User: The target is the lysozyme inhibitor LprI-like N-terminal domain-containing protein from Acinetobacter.

Target sequence: MKKLLLLLCCTFSLGAYADVDCELKSKTPSDVATCFQKQSLNEVTQKYNQLLSKTKKEMPSDKFAATSLVNSQKSWLKYRDSYCETYSTYHQEINNHANCIVDLNNKRALQLQNDIDSF

Starting minibinder, 68 residues: GETESALRLRVHSAVLAAVERQGDVPLGDAELARVRERVAAELREGKSRLSFDEIIERVIDEVEAEAA

Modelled complex:
């Protein structure tokens, strides 16, 4: 009775599928870096918009809550870009800048998801 | 720790570079995907004494031998 487990093994996280799609479509190091950067930024943006919407819905009378989130996201984007420029000076691996961006985007998306779940 | 997508990007980038340097790797997309999965798995475990480049070269050789 192990046949049904194959159907359950096909369920998985969205992130894992998105990574496979980039790997299938990308034939050059530049193309793979572009694909992964775009995906990770889309995920951050989606989580940020979701948290902002939830904040406004759950805390409509607290103008600071939404405004502080907007400002924190602007500051985080500046930090990400600045740090990854610095990271690129220390690292010589192929796609080192893109790797830095993708890693920070993924960590930020997790942070934003944790905040969404805290309501 | 490095996130999963960053790990996969790093592995994919390095495998593409290794294949280009060798110029003559007789592996198709399925075999190269197997190379990437094995390299990533070994890095996640963190038990290897080999460098990143050495792991990639060994895994390419292993997958080539299996495909022969």
């Amino acid at each position: 009775m192990k046949k049904l487990l194959l159907l359950l093994c096909c369920t998985f996280s969205l992130g894992a599928y998105a990574d496979v799609d980039c790997e299938l479509k990308s034939k050059t190091p530049s193309d793979v870096a572009t694909c992964f950067q775009k995906q990770s930024l889309n995920e951050v943006t989606q989580k940020y918009n979701q948290l902002l919407s939830k904040t406004k819905k759950e805390m409509p009378s607290d103008k600071f809550a939404a405004t502080s989130l907007v400002n924190s996201q602007k500051s985080w984007l500046k930090y990400r870009d600045s740090y990854c420029e610095t990271y690129s000076t220390y690292h010589q691996e192929i796609n080192n800048h893109a790797n830095c961006i993708v890693d920070l985007n993924n960590k930020r998306a997790l942070q934003l998801q944790n905040d969404i779940d805290s309501f | 720790g490095e996130t999963e997508s960053a790990l996969r990007l790093r592995v994919h980038s390095a495998v593409l570079a290794a294949v280009e340097r060798q110029g003559d790797v007789p592996l198709g997309d399925a075999e190269l995907a197997r190379v990437r999965e094995r390299v990533a798995a070994e890095l996640r475990e963190g038990k290897s004494r080999l460098s990143f480049d050495e792991i990639i070269e060994r895994v390419i050789d292993e997958v080539e031998a299996e495909a022969a």

Both the structures and the binding outcomes discussed here are computed by modelling the interface; none is measured. Take the mutant with G to Q at position 1 and V to A at position 35. How does it compare with the parent?

Expert: The modelled interface improves. Residue 1, in the binder's N-terminal loop, keeps its backbone hydrogen bond to target K107, and residue 35 on helix 2 has no lasting contact before or after. The visible gains are elsewhere: binder H12 now hydrogen-bonds to the backbone of target E23 and S26, and binder R36 rests against E23, while S5 gives up its contact with F36. How the two mutations bring this about isn't clear from the contacts. Both carry forward into the new parent.

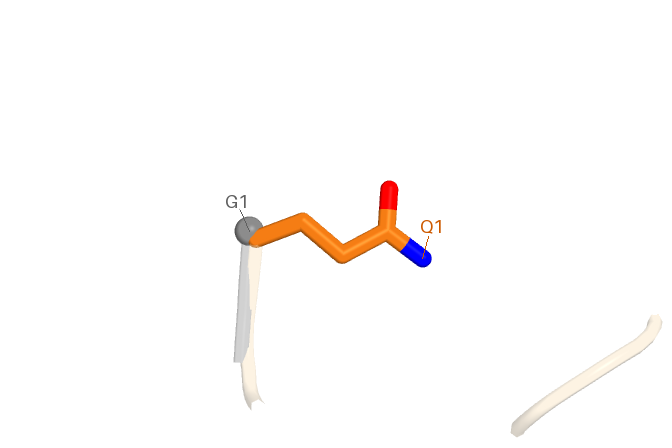
Close-up of G to Q at position 1, old side chain gray and new one orange; no target residue, which would be blue, is close enough to be drawn. In every panel, a dashed line is a polar contact in that particular model; a bond that most other predictions lack is treated as absent in the text.

User: From that parent, change A to N at position 14 on helix 1 and R to Q at position 36 on helix 2. What is the effect?

Expert: The predicted effect is strongly negative. N14 does gain something, a side-chain hydrogen bond to the backbone of target I94, which A14 only grazed. But R36 formed a salt bridge with target E23, and Q36 makes no lasting contact. Glutamine is polar but uncharged, so the lost charge pairing probably matters. S5 also loses its hydrogen bond to target D19. The parent stays.

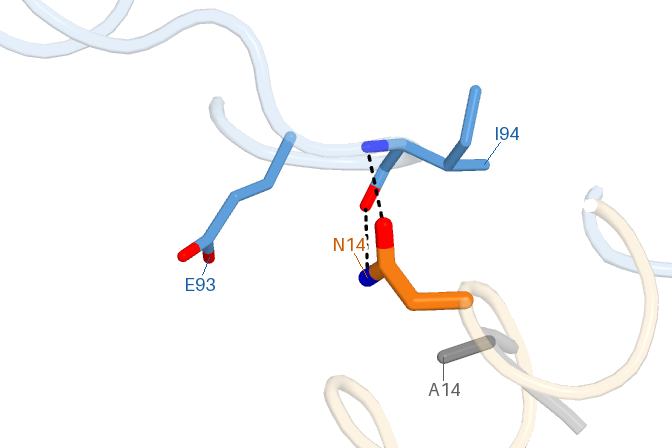
Close-up of A to N at position 14, beside target E93 and I94.

User: What about L to F at position 16, A to V at position 17 and R to K at position 36?

Expert: The modelled interface deteriorates, plainly but not drastically. On helix 1, L16 covers target K27, T28 and P29; F16 keeps P29, reaches I94 and gives up the other two. V17 touches I94 as lightly as A17 did. K36 holds the salt bridge with target E23, as its positive charge allows, but loses the closer packing. The larger, aromatic F16 may fit this patch less well, though the three mutations aren't separated. None is kept.

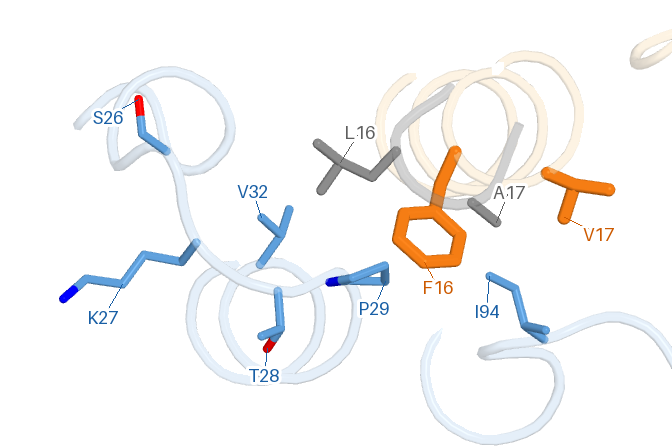
Close-up of L to F at position 16 and A to V at position 17, near target S26, K27, T28, P29, V32 and I94.

User: Now R to Q at position 10, L to R at position 16 and D to N at position 29, all in one mutant?

Expert: This one is expected to reduce affinity greatly. The model no longer settles on a way for the binder to sit, so no new contacts can be read. In the parent, R10 only brushes target N99, L16 lies over K27, T28 and P29, and D29 on helix 2 forms a salt bridge with K27. A likely problem is charge: R16 brings a positive group towards positive K27, while N29 removes the negative partner. The parent is unchanged.

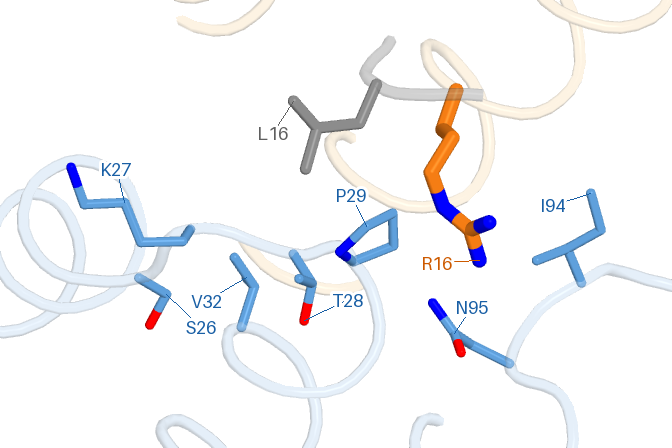
Close-up of L to R at position 16, near target S26, K27, T28, P29, V32, I94 and N95.

User: Try S to R at position 5 together with A to W at position 14. Where does that lead?

Expert: To a much weaker modelled interaction, again without a dependable placement. Both positions are on helix 1, where S5 hydrogen-bonds to target D19 and A14 lies near I94 with little real contact. Each small side chain is replaced by a far bulkier one, and crowding is a reasonable inference. Which mutation does more harm can't be told. Neither is carried forward.

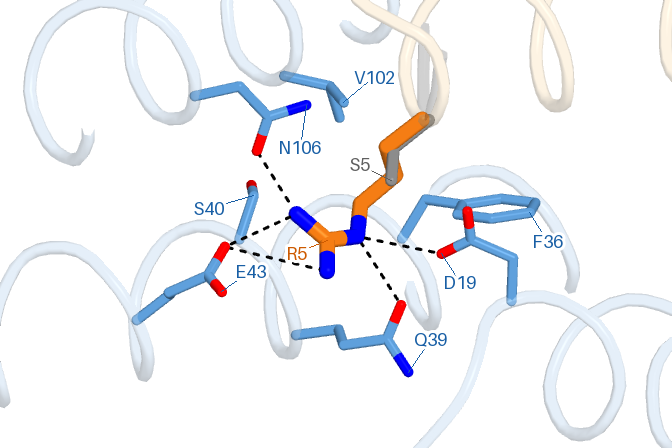
Close-up of S to R at position 5, near target D19, F36, Q39, S40, E43, V102 and N106.

User: And R to Y at position 8 with L to M at position 16?

Expert: The modelled interface deteriorates sharply, and the binder's position becomes unreliable. R8, on helix 1, touches target D19, E23 and F36 and forms a salt bridge with E23. Tyrosine could still offer contact surface but not the positive charge, which probably counts beside two acidic residues. M16 remains hydrophobic, so its share of the loss is harder to judge. The parent stays as it was.

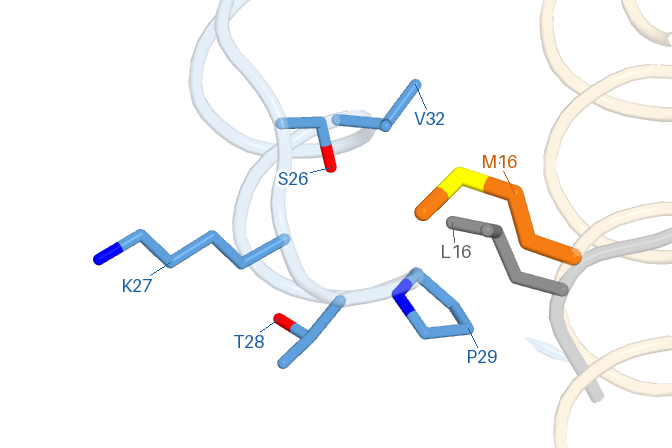
Close-up of L to M at position 16, near target S26, K27, T28, P29 and V32.

User: Consider L to I at position 9, D to E at position 29 and R to A at position 36. What does the model say?

Expert: Affinity is predicted to fall steeply, with no trustworthy pose to inspect. L9, on helix 1, sits among target V32, F36, A98, N99 and V102. I9 is just as hydrophobic, and E29 keeps the negative charge that pairs D29 with target K27. A36 is the starkest change, since it removes the positive charge facing E23, so it is the easiest suspect, but nothing here isolates it. All three are dropped.

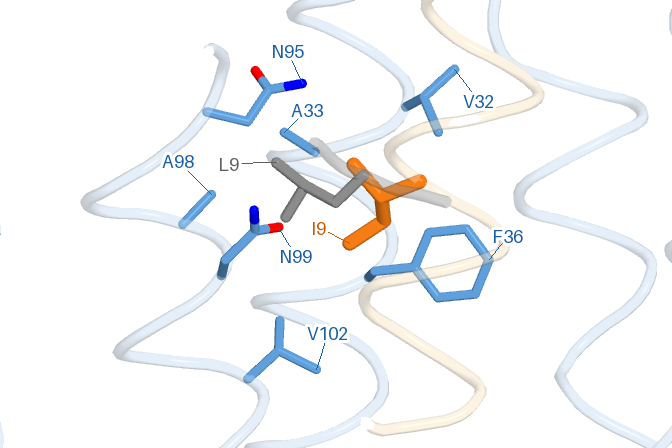
Close-up of L to I at position 9, near target V32, A33, F36, N95, A98, N99 and V102.

User: Next, A to G at position 14, A to I at position 17 and D to Y at position 29?

Expert: The predicted effect is negative, and large. Once more the model finds no stable arrangement. A14 and A17 make only slight contact with target I94, so the main known interaction at stake is the salt bridge from D29 to target K27. Tyrosine has no negative charge to replace it, which may explain part of the drop. The parent remains in place.

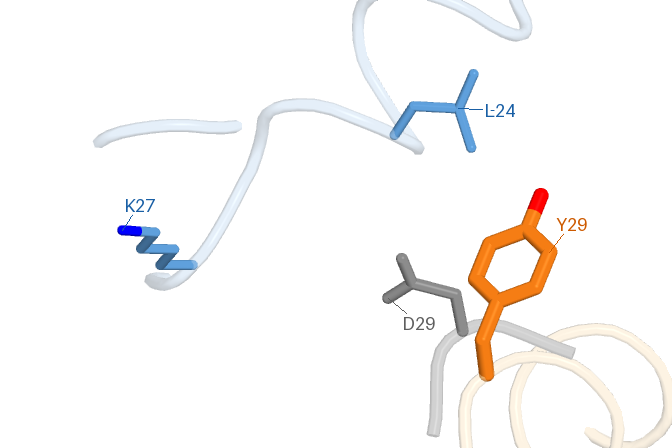
Close-up of D to Y at position 29, near target L24 and K27.

User: Suppose Q becomes D at position 1, A becomes K at position 6 and L becomes I at position 9.

Expert: The modelled interaction gets far weaker, and the pose is lost. Residue 1 uses its backbone to hydrogen-bond target K107, A6 lies against D103, and L9 fills the nonpolar neighbourhood around F36 and V102. Simple charge doesn't explain the result: D1 would be near a positive lysine and K6 near a negative aspartate. The contacts leave the cause open, and the parent is kept.

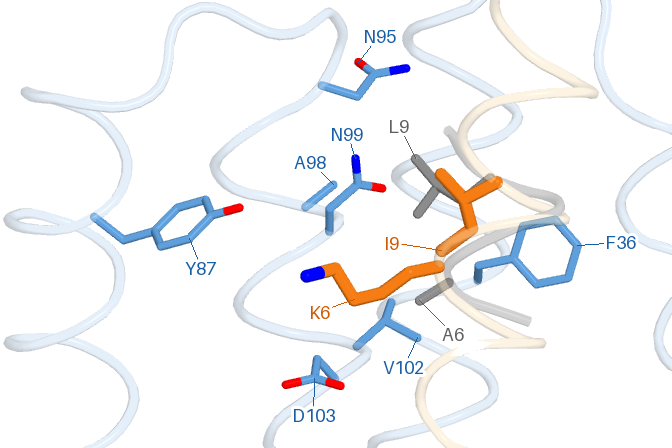
Close-up of L to I at position 9 and A to K at position 6, near target F36, Y87, N95, A98, N99, V102 and D103.

User: How does the mutant with Q to H at position 1, E to R at position 2 and R to M at position 36 fare?

Expert: It is expected to bind much less well, and the model can't place it with certainty. E2, in the N-terminal loop, only skims target N99 and D103. R36 has more to lose: M36 may be long enough to reach target E23, but it can't form the salt bridge. That missing charge is a plausible contributor, alongside two untested changes in the loop. Nothing is carried forward.

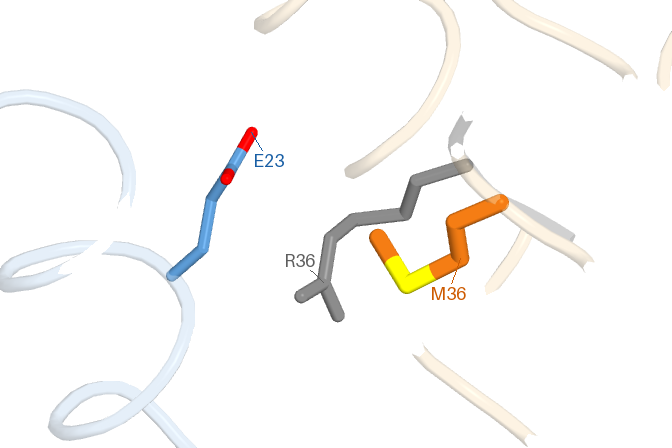
Close-up of R to M at position 36, laid onto the earlier design's pose, beside target E23.

User: Move to P to E at position 26, E to A at position 64 and A to E at position 65. What changes?

Expert: The modelled interface improves. None of the three positions has a lasting target contact before or after; 26 is in a loop and 64 and 65 are on helix 3. The one listed difference is actually a loss, as R8 no longer rests on target E23, though their salt bridge remains. The contacts therefore don't explain the gain. All three mutations join the parent.

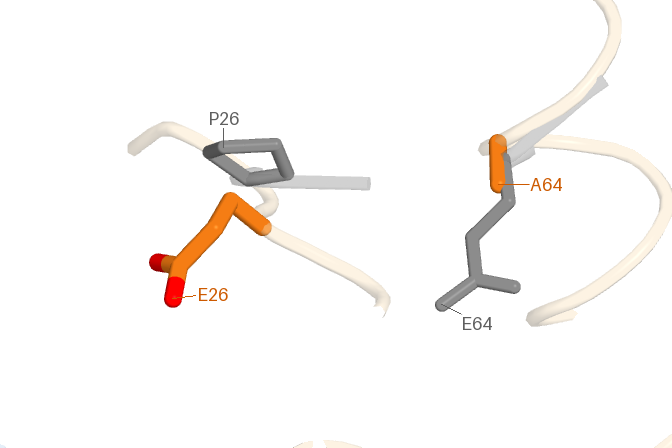
Close-up of P to E at position 26 and E to A at position 64; no target residue is close enough to be drawn.

User: With that parent, what do E to Y at position 2, T to D at position 3 and L to R at position 9 do?

Expert: They are predicted to weaken binding severely, with no reliable pose. T3 is well connected in the parent: its backbone bonds to target D103, its side chain to D103 and N106, and it also touches K107. L9 sits in a mostly nonpolar site, where the charged, polar R9 is probably a poor match. The other two may contribute as well. The parent doesn't change.

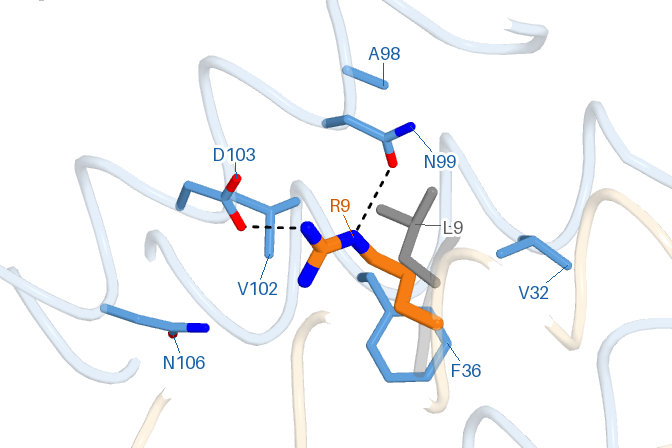
Close-up of L to R at position 9, near target V32, F36, A98, N99, V102, D103 and N106.

User: What about L to W at position 16 plus R to I at position 36?

Expert: The modelled interface deteriorates badly, and the binder's placement can't be trusted. W16 is hydrophobic like L16 but much larger, in a spot lined by target K27, T28 and P29. I36 has no charge to offer target E23, so the salt bridge can't survive, a likely part of the loss. Both mutations are left out.

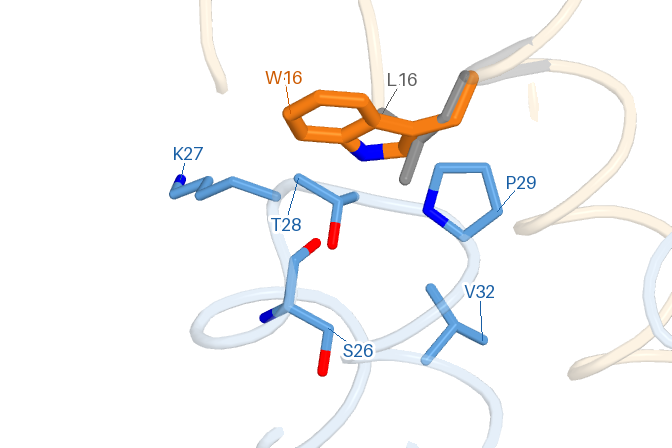
Close-up of L to W at position 16, laid onto the earlier design's pose, near target S26, K27, T28, P29 and V32.

User: And T to R at position 3, R to N at position 8 and A to M at position 17?

Expert: A large drop in affinity is expected, again with no settled pose. R8 holds a salt bridge with target E23 and touches D19 and F36; N8 is shorter and neutral, so losing that charge probably hurts. R3 replaces a small residue that bonds to target D103 and N106, while A17 only grazes P29 and I94. The effects can't be divided among them, and the parent stands.

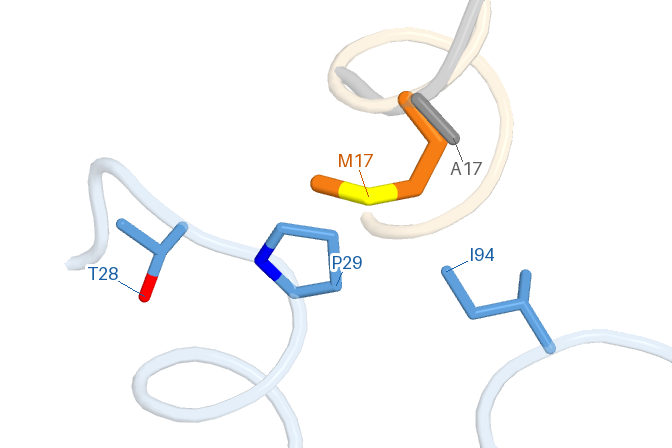
Close-up of A to M at position 17, laid onto the earlier design's pose, near target T28, P29 and I94.

User: Take E to Q at position 2, S to A at position 5 and R to K at position 10.

Expert: The predicted effect is essentially neutral. Q2 gains a hydrogen bond to target N99 and closer contact with D103, whereas A5 loses the one S5 made to D19. K10 keeps the same faint touch on N99, and R8 leans on E23 again. Gains and losses may roughly cancel. With no clear advantage, the mutant isn't adopted.

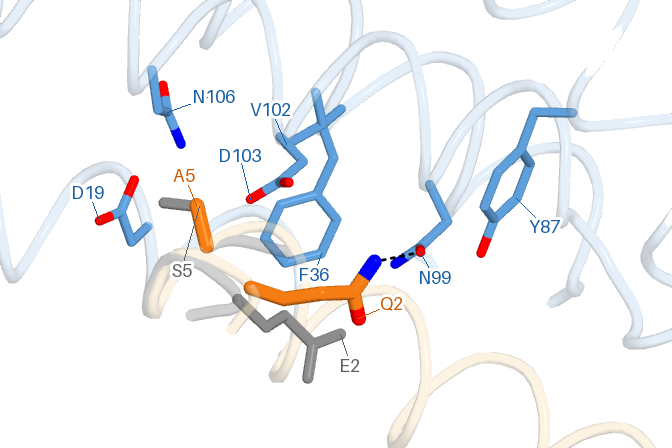
Close-up of S to A at position 5 and E to Q at position 2, near target D19, F36, Y87, N99, V102, D103 and N106.

User: Then V to I at position 15, Q to R at position 22 and A to E at position 30?

Expert: The modelled interaction gets stronger. Positions 15 and 22 are on helix 1 and 30 is on helix 2, yet none has a lasting target contact in either version, and no other contact change is listed. The cause can't be read from the interface. All three mutations enter the parent.

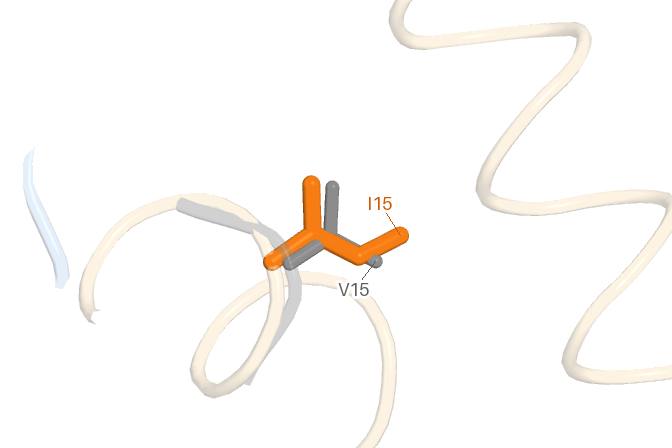
Close-up of V to I at position 15; no target residue is close enough to be drawn.

User: Using this parent, what follows from E to Y at position 2, T to A at position 3 and S to A at position 13?

Expert: A much poorer modelled interface, with no dependable pose. T3 bonds through its side chain to target D103 and N106, and S13, on helix 1, hydrogen-bonds to N95. Alanine can do neither with its side chain, so lost polar contacts are a fair inference, though Y2 may also play a part. The parent is retained.

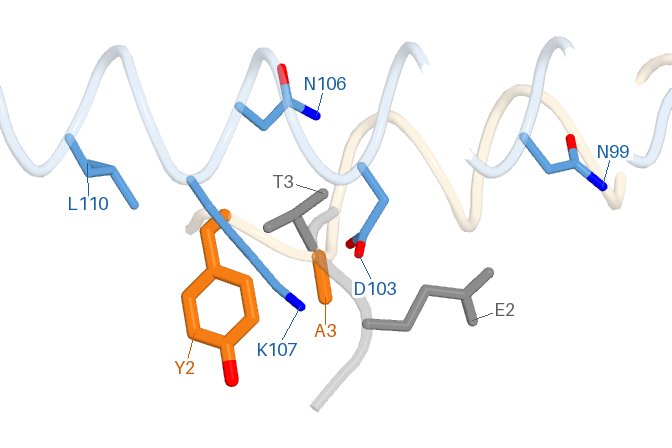
Close-up of T to A at position 3 and E to Y at position 2, near target N99, D103, N106, K107 and L110.

User: Which design is the overall best, and what does this target want from a binder?

Expert: The best is the parent left standing, carrying Q1, I15, R22, E26, E30, A35, A64 and E65. Its modelled interface is far better than the starting design's.

Final binder sequence: QETESALRLRVHSAILAAVERRGDVELGDEELARARERVAAELREGKSRLSFDEIIERVIDEVAEEAA

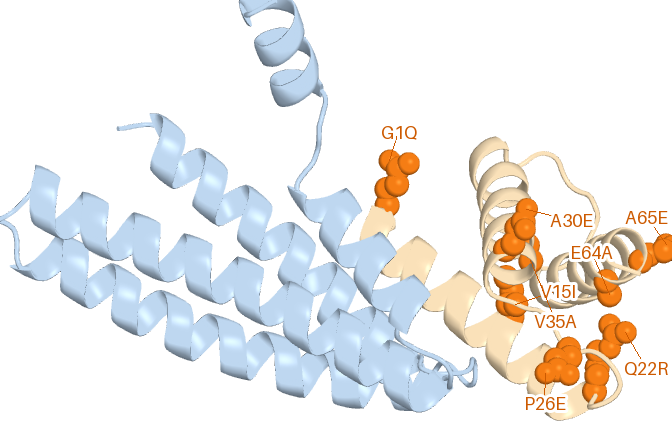
The whole final complex, target pale blue and binder pale orange, with side chains that differ from the start shown as orange spheres.

The predictions favor positive charge at binder positions 8 and 36, facing target E23, with D19 also near R8. Every neutral replacement there comes in a much worse mutant; K36 keeps the salt bridge, but its mutant is still worse. They also favor D29 opposite target K27, although even the charge-preserving E29 appears in a failing combination.

Leucine looks best at positions 9 and 16, against the target's largely nonpolar patch around F36 and V102 and its K27 to P29 stretch. Other hydrophobic residues did not do better, but they always came with other mutations. T3 and S13 supply small polar side chains for D103, N106 and N95, and are best kept. S5 seems more forgiving: alanine appears in a neutral mutant, arginine in a poor one.

What to avoid, then, is stripping charge beside E23 or K27, or putting charge into the leucine sites. Replacements at A14 and A17 also never appear in an improved mutant. All the predicted gains include changes at positions without lasting target contact, so those are worth exploring, even though the contacts don't say why they help.